Student: The target is a toxin from Enterobacterales, or possibly one domain of it: MYKLSGKAVEDFRGIYDYTLGKFGEEQADRYTDSLGIFLDTLSQMPEIGQDYDAIPEVKKIAFRFHTVYYVIRVDDILIARILHQLMEPRRHW

The starting binder is a nanobody, numbered sequentially rather than by an antibody scheme: QVQLVETGGGLVQPGGSLRLSCTASGFVHDQMMWTWYRQAPGKQRELVAVIIHQQHVRNYTDSVRGRFTISRDNTKNMVYLQMNSLKPEDTAVYYCNVVVEESWGQGTQVTVSS

Structure prediction before any mutation:
């Protein structure tokens, strides 16, 4: 019950590629598999995120080294971005 | 790898209480999401409660809100589910999970029956 925006698809792929290059395939698979499970769980209780003050209606929640930005819709959630925590303060939307 | 052991289930009358415990056998970072799920016979596993200790997040599915309380002991690698005002509809096998691995324990059976 979640959908990735076009940029979030790129973010997800970038997370895999970075992790693969730094830590190898096993770690890349584990991290992105865990991220997928987290997003699915989040879609079941989307109200647990915090409001993201910079953009109305956007919520944010941390998962390990990344922050997930998303919007709650009628039948799903839209994952807008998945940014490394060191990138959040710079508004990379 | 993290292994999960659920305990505390049992047979209880409607209106009764039980406290479930979940122990993890590996390191779990304070940022990890802990969950309780339950599965009744012939039904799909459903999310019951979530906690993310470091973010001060707790939430529940509507059918248990106000009756169940999830909590974490951050010094003991444990999570709990306090279940009050139990109803027959709460009868299920209860599982905990940590969203770092897709790994499930055996669960603990909760039966609410007169």
């Amino acid at each position: 019950m979640y959908k990735l925006s076009g940029k979030a698809v790129e973010d997800f792929r970038g997370i895999y590629d970075y992790t693969l290059g730094k830590f190898g395939e096993e770690q890349a698979d584990r991290y992105t598999d865990s991220l997928g499970i987290f997003l699915d769980t989040l879609s079941q209780m989307p109200e647990i995120g915090q409001d993201y003050d910079a953009i109305p209606e956007v919520k944010k929640i941390a998962f390990r080294f990344h922050t997930v930005y998303y919007v709650i819709r009628v039948d799903d959630i839209l994952i807008a971005r998945i940014l490394h925590q060191l990138m959040e303060p710079r508004r990379h939307w | 790898q993290v292994q999960l052991v659920e305990t505390g289930g049992g047979l209880v009358q409607p209106g009764g209480s039980l406290r479930l415990s979940c122990t993890a056998s590996g390191f779990v970072h304070d940022q990890m999401m802990w969950t309780w799920y339950r599965q009744a016979p012939g039904k799909q596993r459903e999310l019951v409660a979530v906690i993310i200790h470091q973010q001060h997040v707790r939430n529940y599915t509507d059918s248990v809100r106000g009756r169940f309380t999830i909590s974490r002991d951050n010094t003991k690698n444990m999570v709990y589910l306090q279940m009050n005002s139990l109803k027959p509809e709460d009868t299920a096998v209860y599982y905990c999970n940590v969203v770092v691995e897709e790994s499930w324990g055996q669960g603990t059976q909760v039966t609410v029956s007169s």

Where do they meet?

Tutor: On the target's helical residues S34, I37, F38, T41, Q44, E47 and I48, strand residues I61, A62 and F63, and loop residues M45 and R64. All structures and binding effects here are computed and would need experiments to confirm them. Each candidate edits the reference, the best binder so far.

Student: In CDR3, V100 makes a backbone hydrogen bond to target S34. What would you expect V100L to do to binding?

Tutor: Probably nothing, so the reference stays. Leucine only grazes target R30, S34 and R64, and its extra carbon seems to find little to grip.

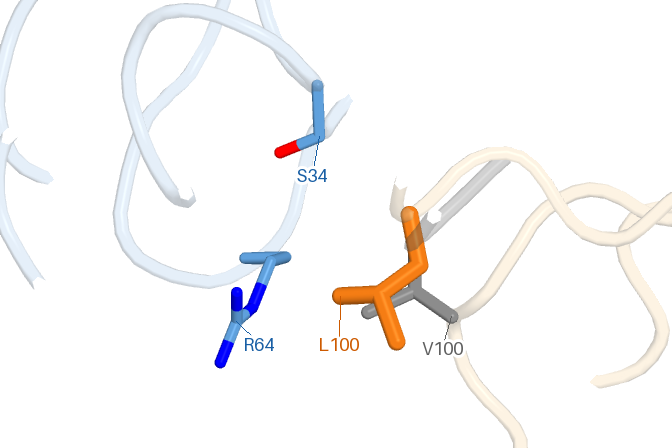
V100L near target S34 and R64, with the old side chain gray, the new one orange and target residues blue. In every panel, a dashed line is a polar contact in that particular model; some don't hold up in repeat predictions, and the text doesn't count them.

Student: In CDR2, N59 lies against target M45, E47 and I48 and hydrogen-bonds to E47. With N59V, would the binder hold more firmly?

Tutor: No, far less firmly, by prediction. No reliable bound structure emerges. Valine's side chain cannot donate that hydrogen bond, which may be the reason.

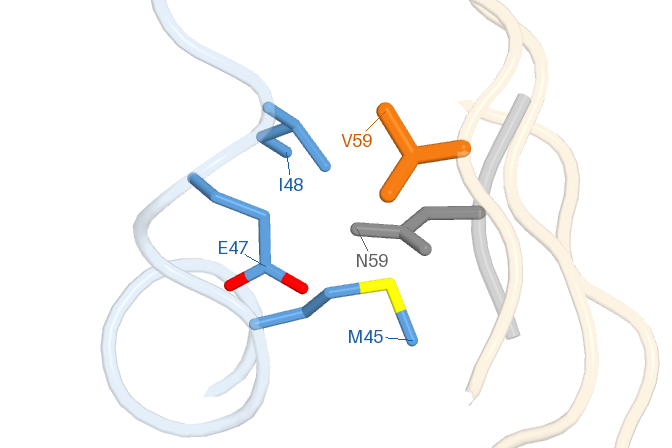
N59V with target M45, E47 and I48.

Student: M32 in CDR1 touches target R64, and I52 in CDR2 touches target I61. What is the expected effect of M32E/I52F?

Tutor: It is expected to diminish binding greatly. The binder has no dependable placement. A phenyl ring might crowd position 52, but this pair cannot separate the edits.

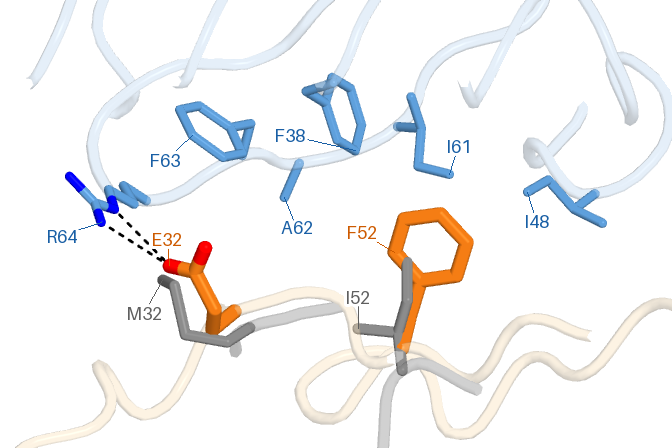
M32E/I52F with target residues including F38, I61 and R64.

Student: What might I52Q/E102R do? I52 meets target I61, and E102 in CDR3 rests on target I37.

Tutor: Probably weaken binding. Both contacts persist, and Q52 hydrogen-bonds to the backbone of target A62. However, binder Q55 loses its own bond and packing there, so the new bond may merely replace an old one. Either edit could be responsible.

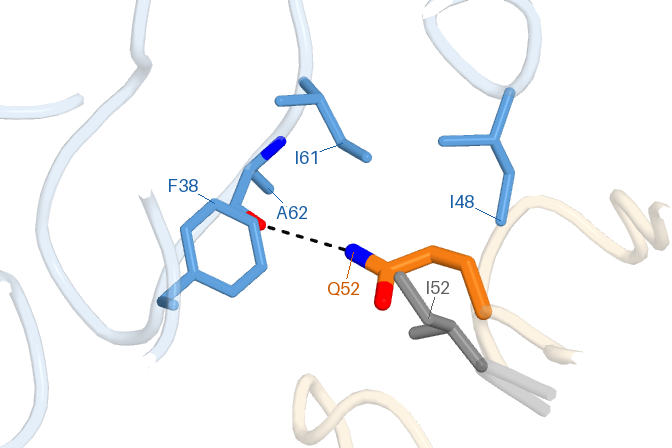
I52Q with target F38, I48, I61 and A62.

Student: V99 in CDR3 sits against target I37 and F38. Would V99L give a firmer hold?

Tutor: No, the modelled hold is less firm. Leucine leaves both residues and only brushes target S34. Although equally nonpolar, it branches farther from the backbone, so shape probably matters here.

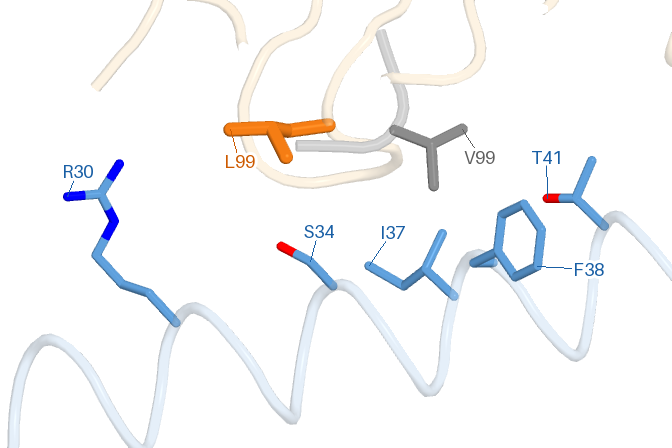
V99L with target residues including S34, I37 and F38.

Student: Q55 in CDR2 contacts target A62 and hydrogen-bonds to its backbone. What is expected of Q55F?

Tutor: Greatly diminished binding is expected, with no trustworthy complex. The ring adds bulk and cannot replace the amide's hydrogen bond, and either could be costly.

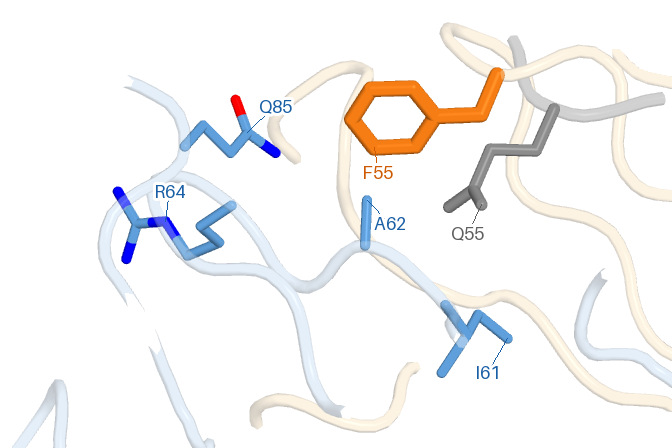
Q55F with target I61, A62, R64 and Q85.

Student: V57 in CDR2 leans on target I48, and V99 on target I37 and F38. How would V57F/V99N affect binding?

Tutor: It would probably weaken it severely. The binder finds no convincing position. One small nonpolar residue becomes bulky and the other polar, and either might spoil the fit.

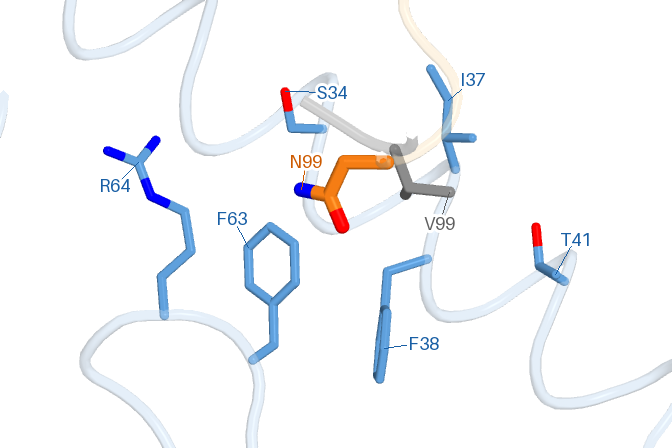
V99N, overlaid on the earlier design's pose, with target residues including I37 and F38.

Student: M32 lies alongside target R64. Would M32D make the binder hold more firmly?

Tutor: Yes, more firmly in the prediction, and this becomes the reference. D32 forms a salt bridge with target R64. Methionine offers only packing, so pairing opposite charges likely explains the gain.

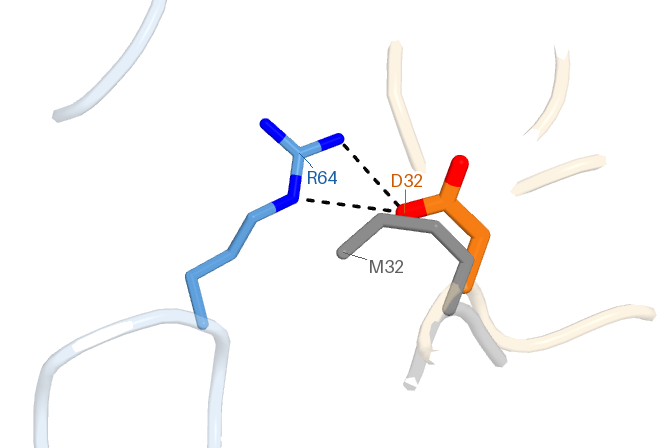
M32D with target R64.

Student: Next door, M33 nestles against target F38 and T41. What effect should M33L have?

Tutor: It is expected to diminish binding sharply, and no credible bound arrangement appears. Methionine's slender, flexible chain may fit where branched leucine cannot.

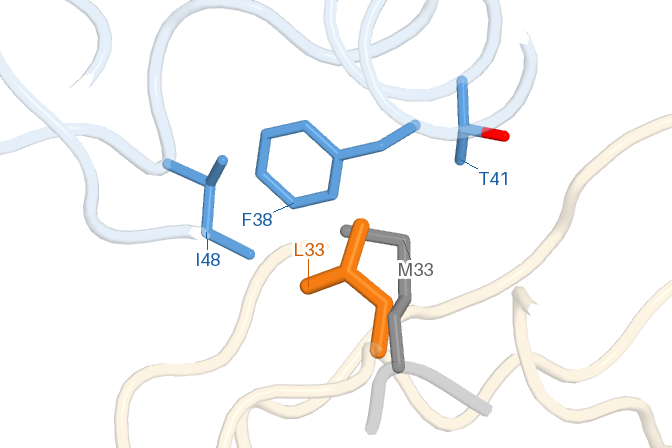
M33L with target F38, T41 and I48.

Student: D32 pairs with target R64, while N59 touches target M45, E47 and I48 and bonds to E47. What would D32E/N59Y do?

Tutor: Probably weaken binding a great deal. E32 keeps the salt bridge, and Y59 touches the same residues but lacks the hydrogen bond. In the binder's framework, L47 leaves target Q44 and M45, and R65 loses its salt bridge to target E47. The losses cluster around the tyrosine, making it the likelier cause.

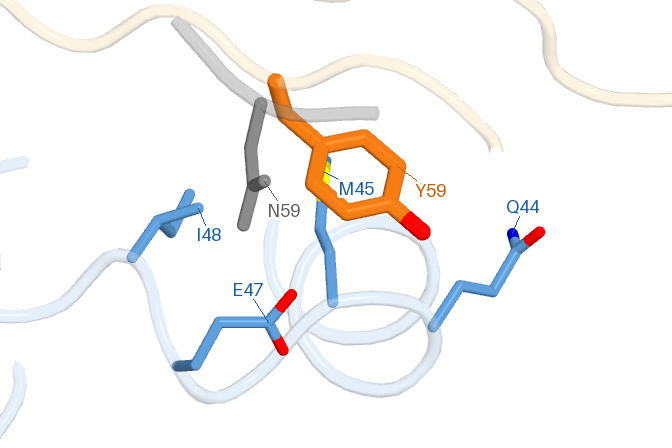
N59Y with target Q44, M45, E47 and I48.

Student: With D32 bridging to target R64 and E102 touching target I37, would D32E/E102P hold more firmly?

Tutor: Yes, a firmer hold is predicted, and both edits enter the reference. E32 keeps the bridge, P102 still meets target I37, and binder V100 now reaches target R64. Glutamate's reach or proline's stiffening of CDR3 could help, but neither is isolated. Since E32 is tolerated here, I52F looks the likelier problem in M32E/I52F.

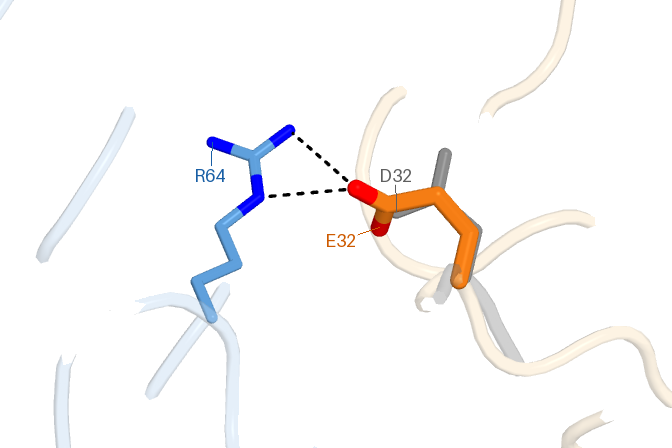
D32E with target R64.

Student: Now E32 pairs with target R64, and V99 covers target S34, I37 and F38. What is the expected effect of E32D/V99A?

Tutor: It is expected to diminish binding. D32 retains the bridge, but A99 scarcely reaches target I37 and F38. Binder V100 gains contact with target S34 and F63. Alanine may be too small, though shortening residue 32 could contribute.

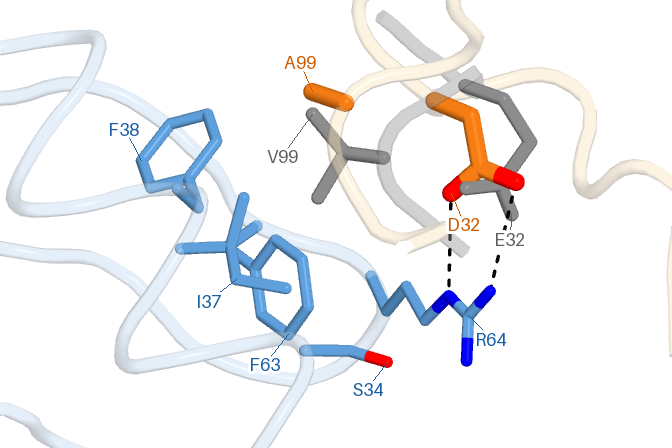
E32D/V99A with target S34, I37, F38, F63 and R64.

Student: V57 rests on target I48. What do you expect from V57R?

Tutor: Probably much weaker binding. Arginine keeps that contact and extends to target Q50, but binder N59 loses its packing and hydrogen bond with target E47, and binder Q31 leaves target R64. The long side chain seems to gain contacts at the expense of better ones.

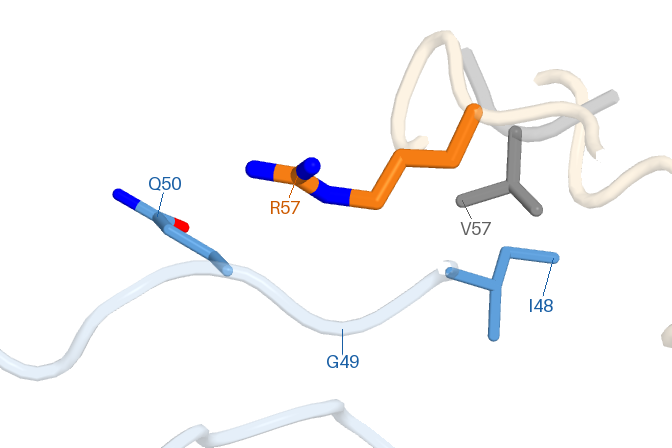
V57R with target I48, G49 and Q50.

Student: Would V99Y, replacing the valine on target S34, I37 and F38, tighten the hold?

Tutor: No, it is predicted to loosen it. Tyrosine loses those contacts and only skims target R64, which binder V100 no longer packs against. The ring is probably too large for valine's place.

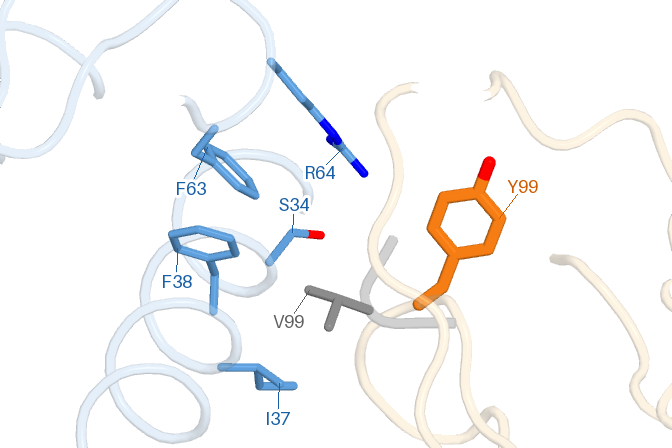
V99Y with target S34, I37, F38, F63 and R64.

Student: Q31 in CDR1 touches target R64, and V57 touches target I48. What is expected of Q31N/V57R?

Tutor: Binding is expected to diminish greatly. N31 hydrogen-bonds to the target backbone at R64, R57 does so at I48 and G49, and binder E101 pairs with target R30. Yet binder N59 again loses target E47, as with V57R alone. The new bonds apparently cannot make up for that.

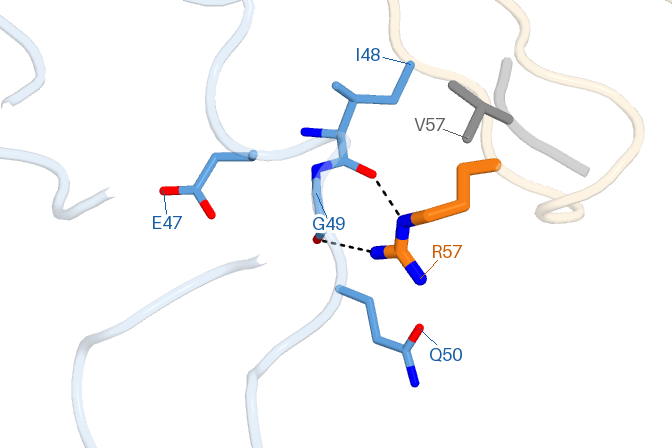
V57R with target E47, I48, G49 and Q50.

Student: And V57R/V100S, where V57 meets target I48 and V100 meets target R64?

Tutor: That probably weakens binding. R57 lies against target I48 and Q50, and S100 makes a backbone hydrogen bond to target S34. Binder N59 loses target E47 once more, and the binder's E32 salt bridge goes too, both plausible costs. The contacts do not explain why the drop is milder than with V57R alone.

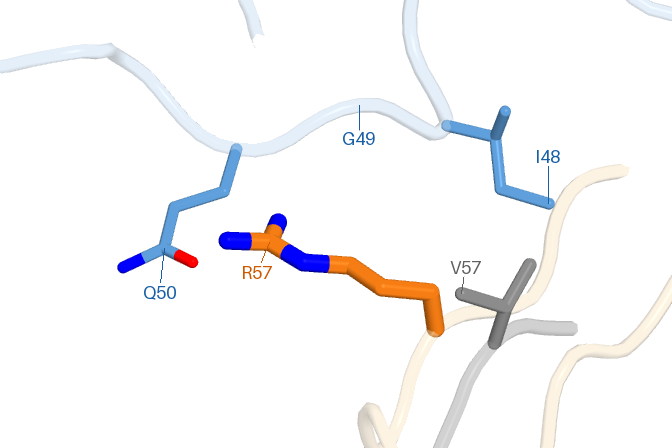
V57R with target I48, G49 and Q50.

Student: T35 in CDR1 just grazes target T41, while N59 touches target M45, E47 and I48 and bonds to E47. Would T35R/N59P hold more firmly?

Tutor: No, far less firmly, as modelled, and the binding arrangement is uncertain. Proline cannot donate that hydrogen bond and restricts the backbone, while arginine may crowd the interface. Their shares are unknown.

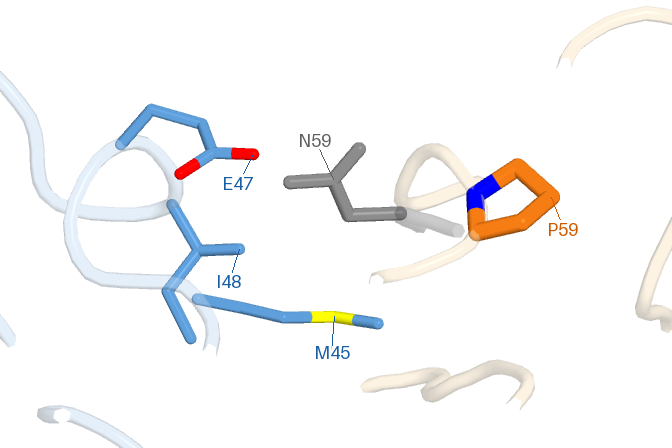
N59P, overlaid on the earlier design's pose, with target M45, E47 and I48.

Student: V99 contacts target S34, I37 and F38, and V100 contacts target R64. What effect should V99A/V100S have?

Tutor: It is expected to diminish binding greatly. Both new residues bond through their backbones to target S34, and A99 keeps only the packing on F38. Binder Q31 and E32 lose target R64, and binder N59 loses its bond to target E47. Shrinking both valines may let the whole binder shift.

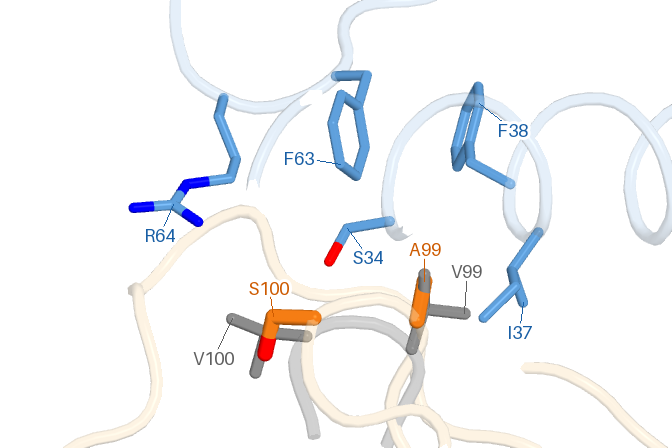
V99A/V100S with target S34, I37, F38, F63 and R64.

Student: I52 now only brushes target F38 and I61, and E101 in CDR3 has no lasting target contact. What would I52L/E101P do?

Tutor: Probably weaken binding substantially. L52 settles against target I61 and P101 grazes target S34, but binder Q55 loses target A62 and binder N59 slips off target I48. Q55 also loses its hold in I52Q/E102R, suggesting that isoleucine helps position CDR2, though proline could also distort CDR3.

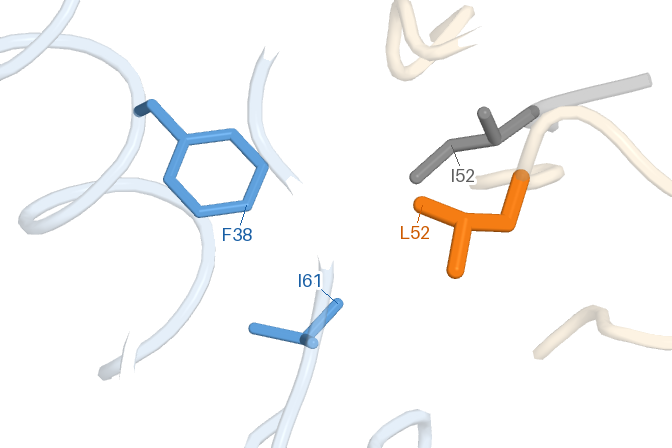
I52L with target F38 and I61.

Student: Which design comes out best overall?

Tutor: The one carrying M32E/E102P relative to the start. It is predicted to bind far better than the starting nanobody, with moderate confidence in the interface. Its sequence is: QVQLVETGGGLVQPGGSLRLSCTASGFVHDQEMWTWYRQAPGKQRELVAVIIHQQHVRNYTDSVRGRFTISRDNTKNMVYLQMNSLKPEDTAVYYCNVVVEPSWGQGTQVTVSS

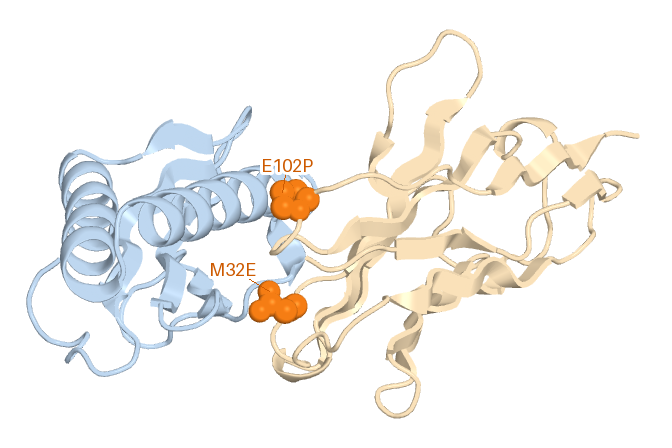
The final complex, with the target pale blue, the binder pale orange and side chains that differ from the start as orange spheres.

Student: So what does this target want from a binder?

Tutor: The predictions favor an acidic residue at binder position 32, facing target R64, with Q31 and V100 packed alongside. Proline suits 102, against target I37, though its benefit appears only together with D32E.

They also favor closely fitting nonpolar side chains: M33 on target F38 and T41, V99 on target S34, I37 and F38, V57 on target I48, and L47 and V50 on target M45. Two amides supply hydrogen bonds, Q55 to the backbone of target A62 and N59 to target E47, which also pairs with binder R65. I52 seems worth keeping despite its light contact.

The predictions argue against replacing those amides, putting arginine at 57, or changing the size or shape at 33 and 99, even to leucine. Above all, they disfavor new contacts that come at the cost of the existing links to target E47, A62 and R64.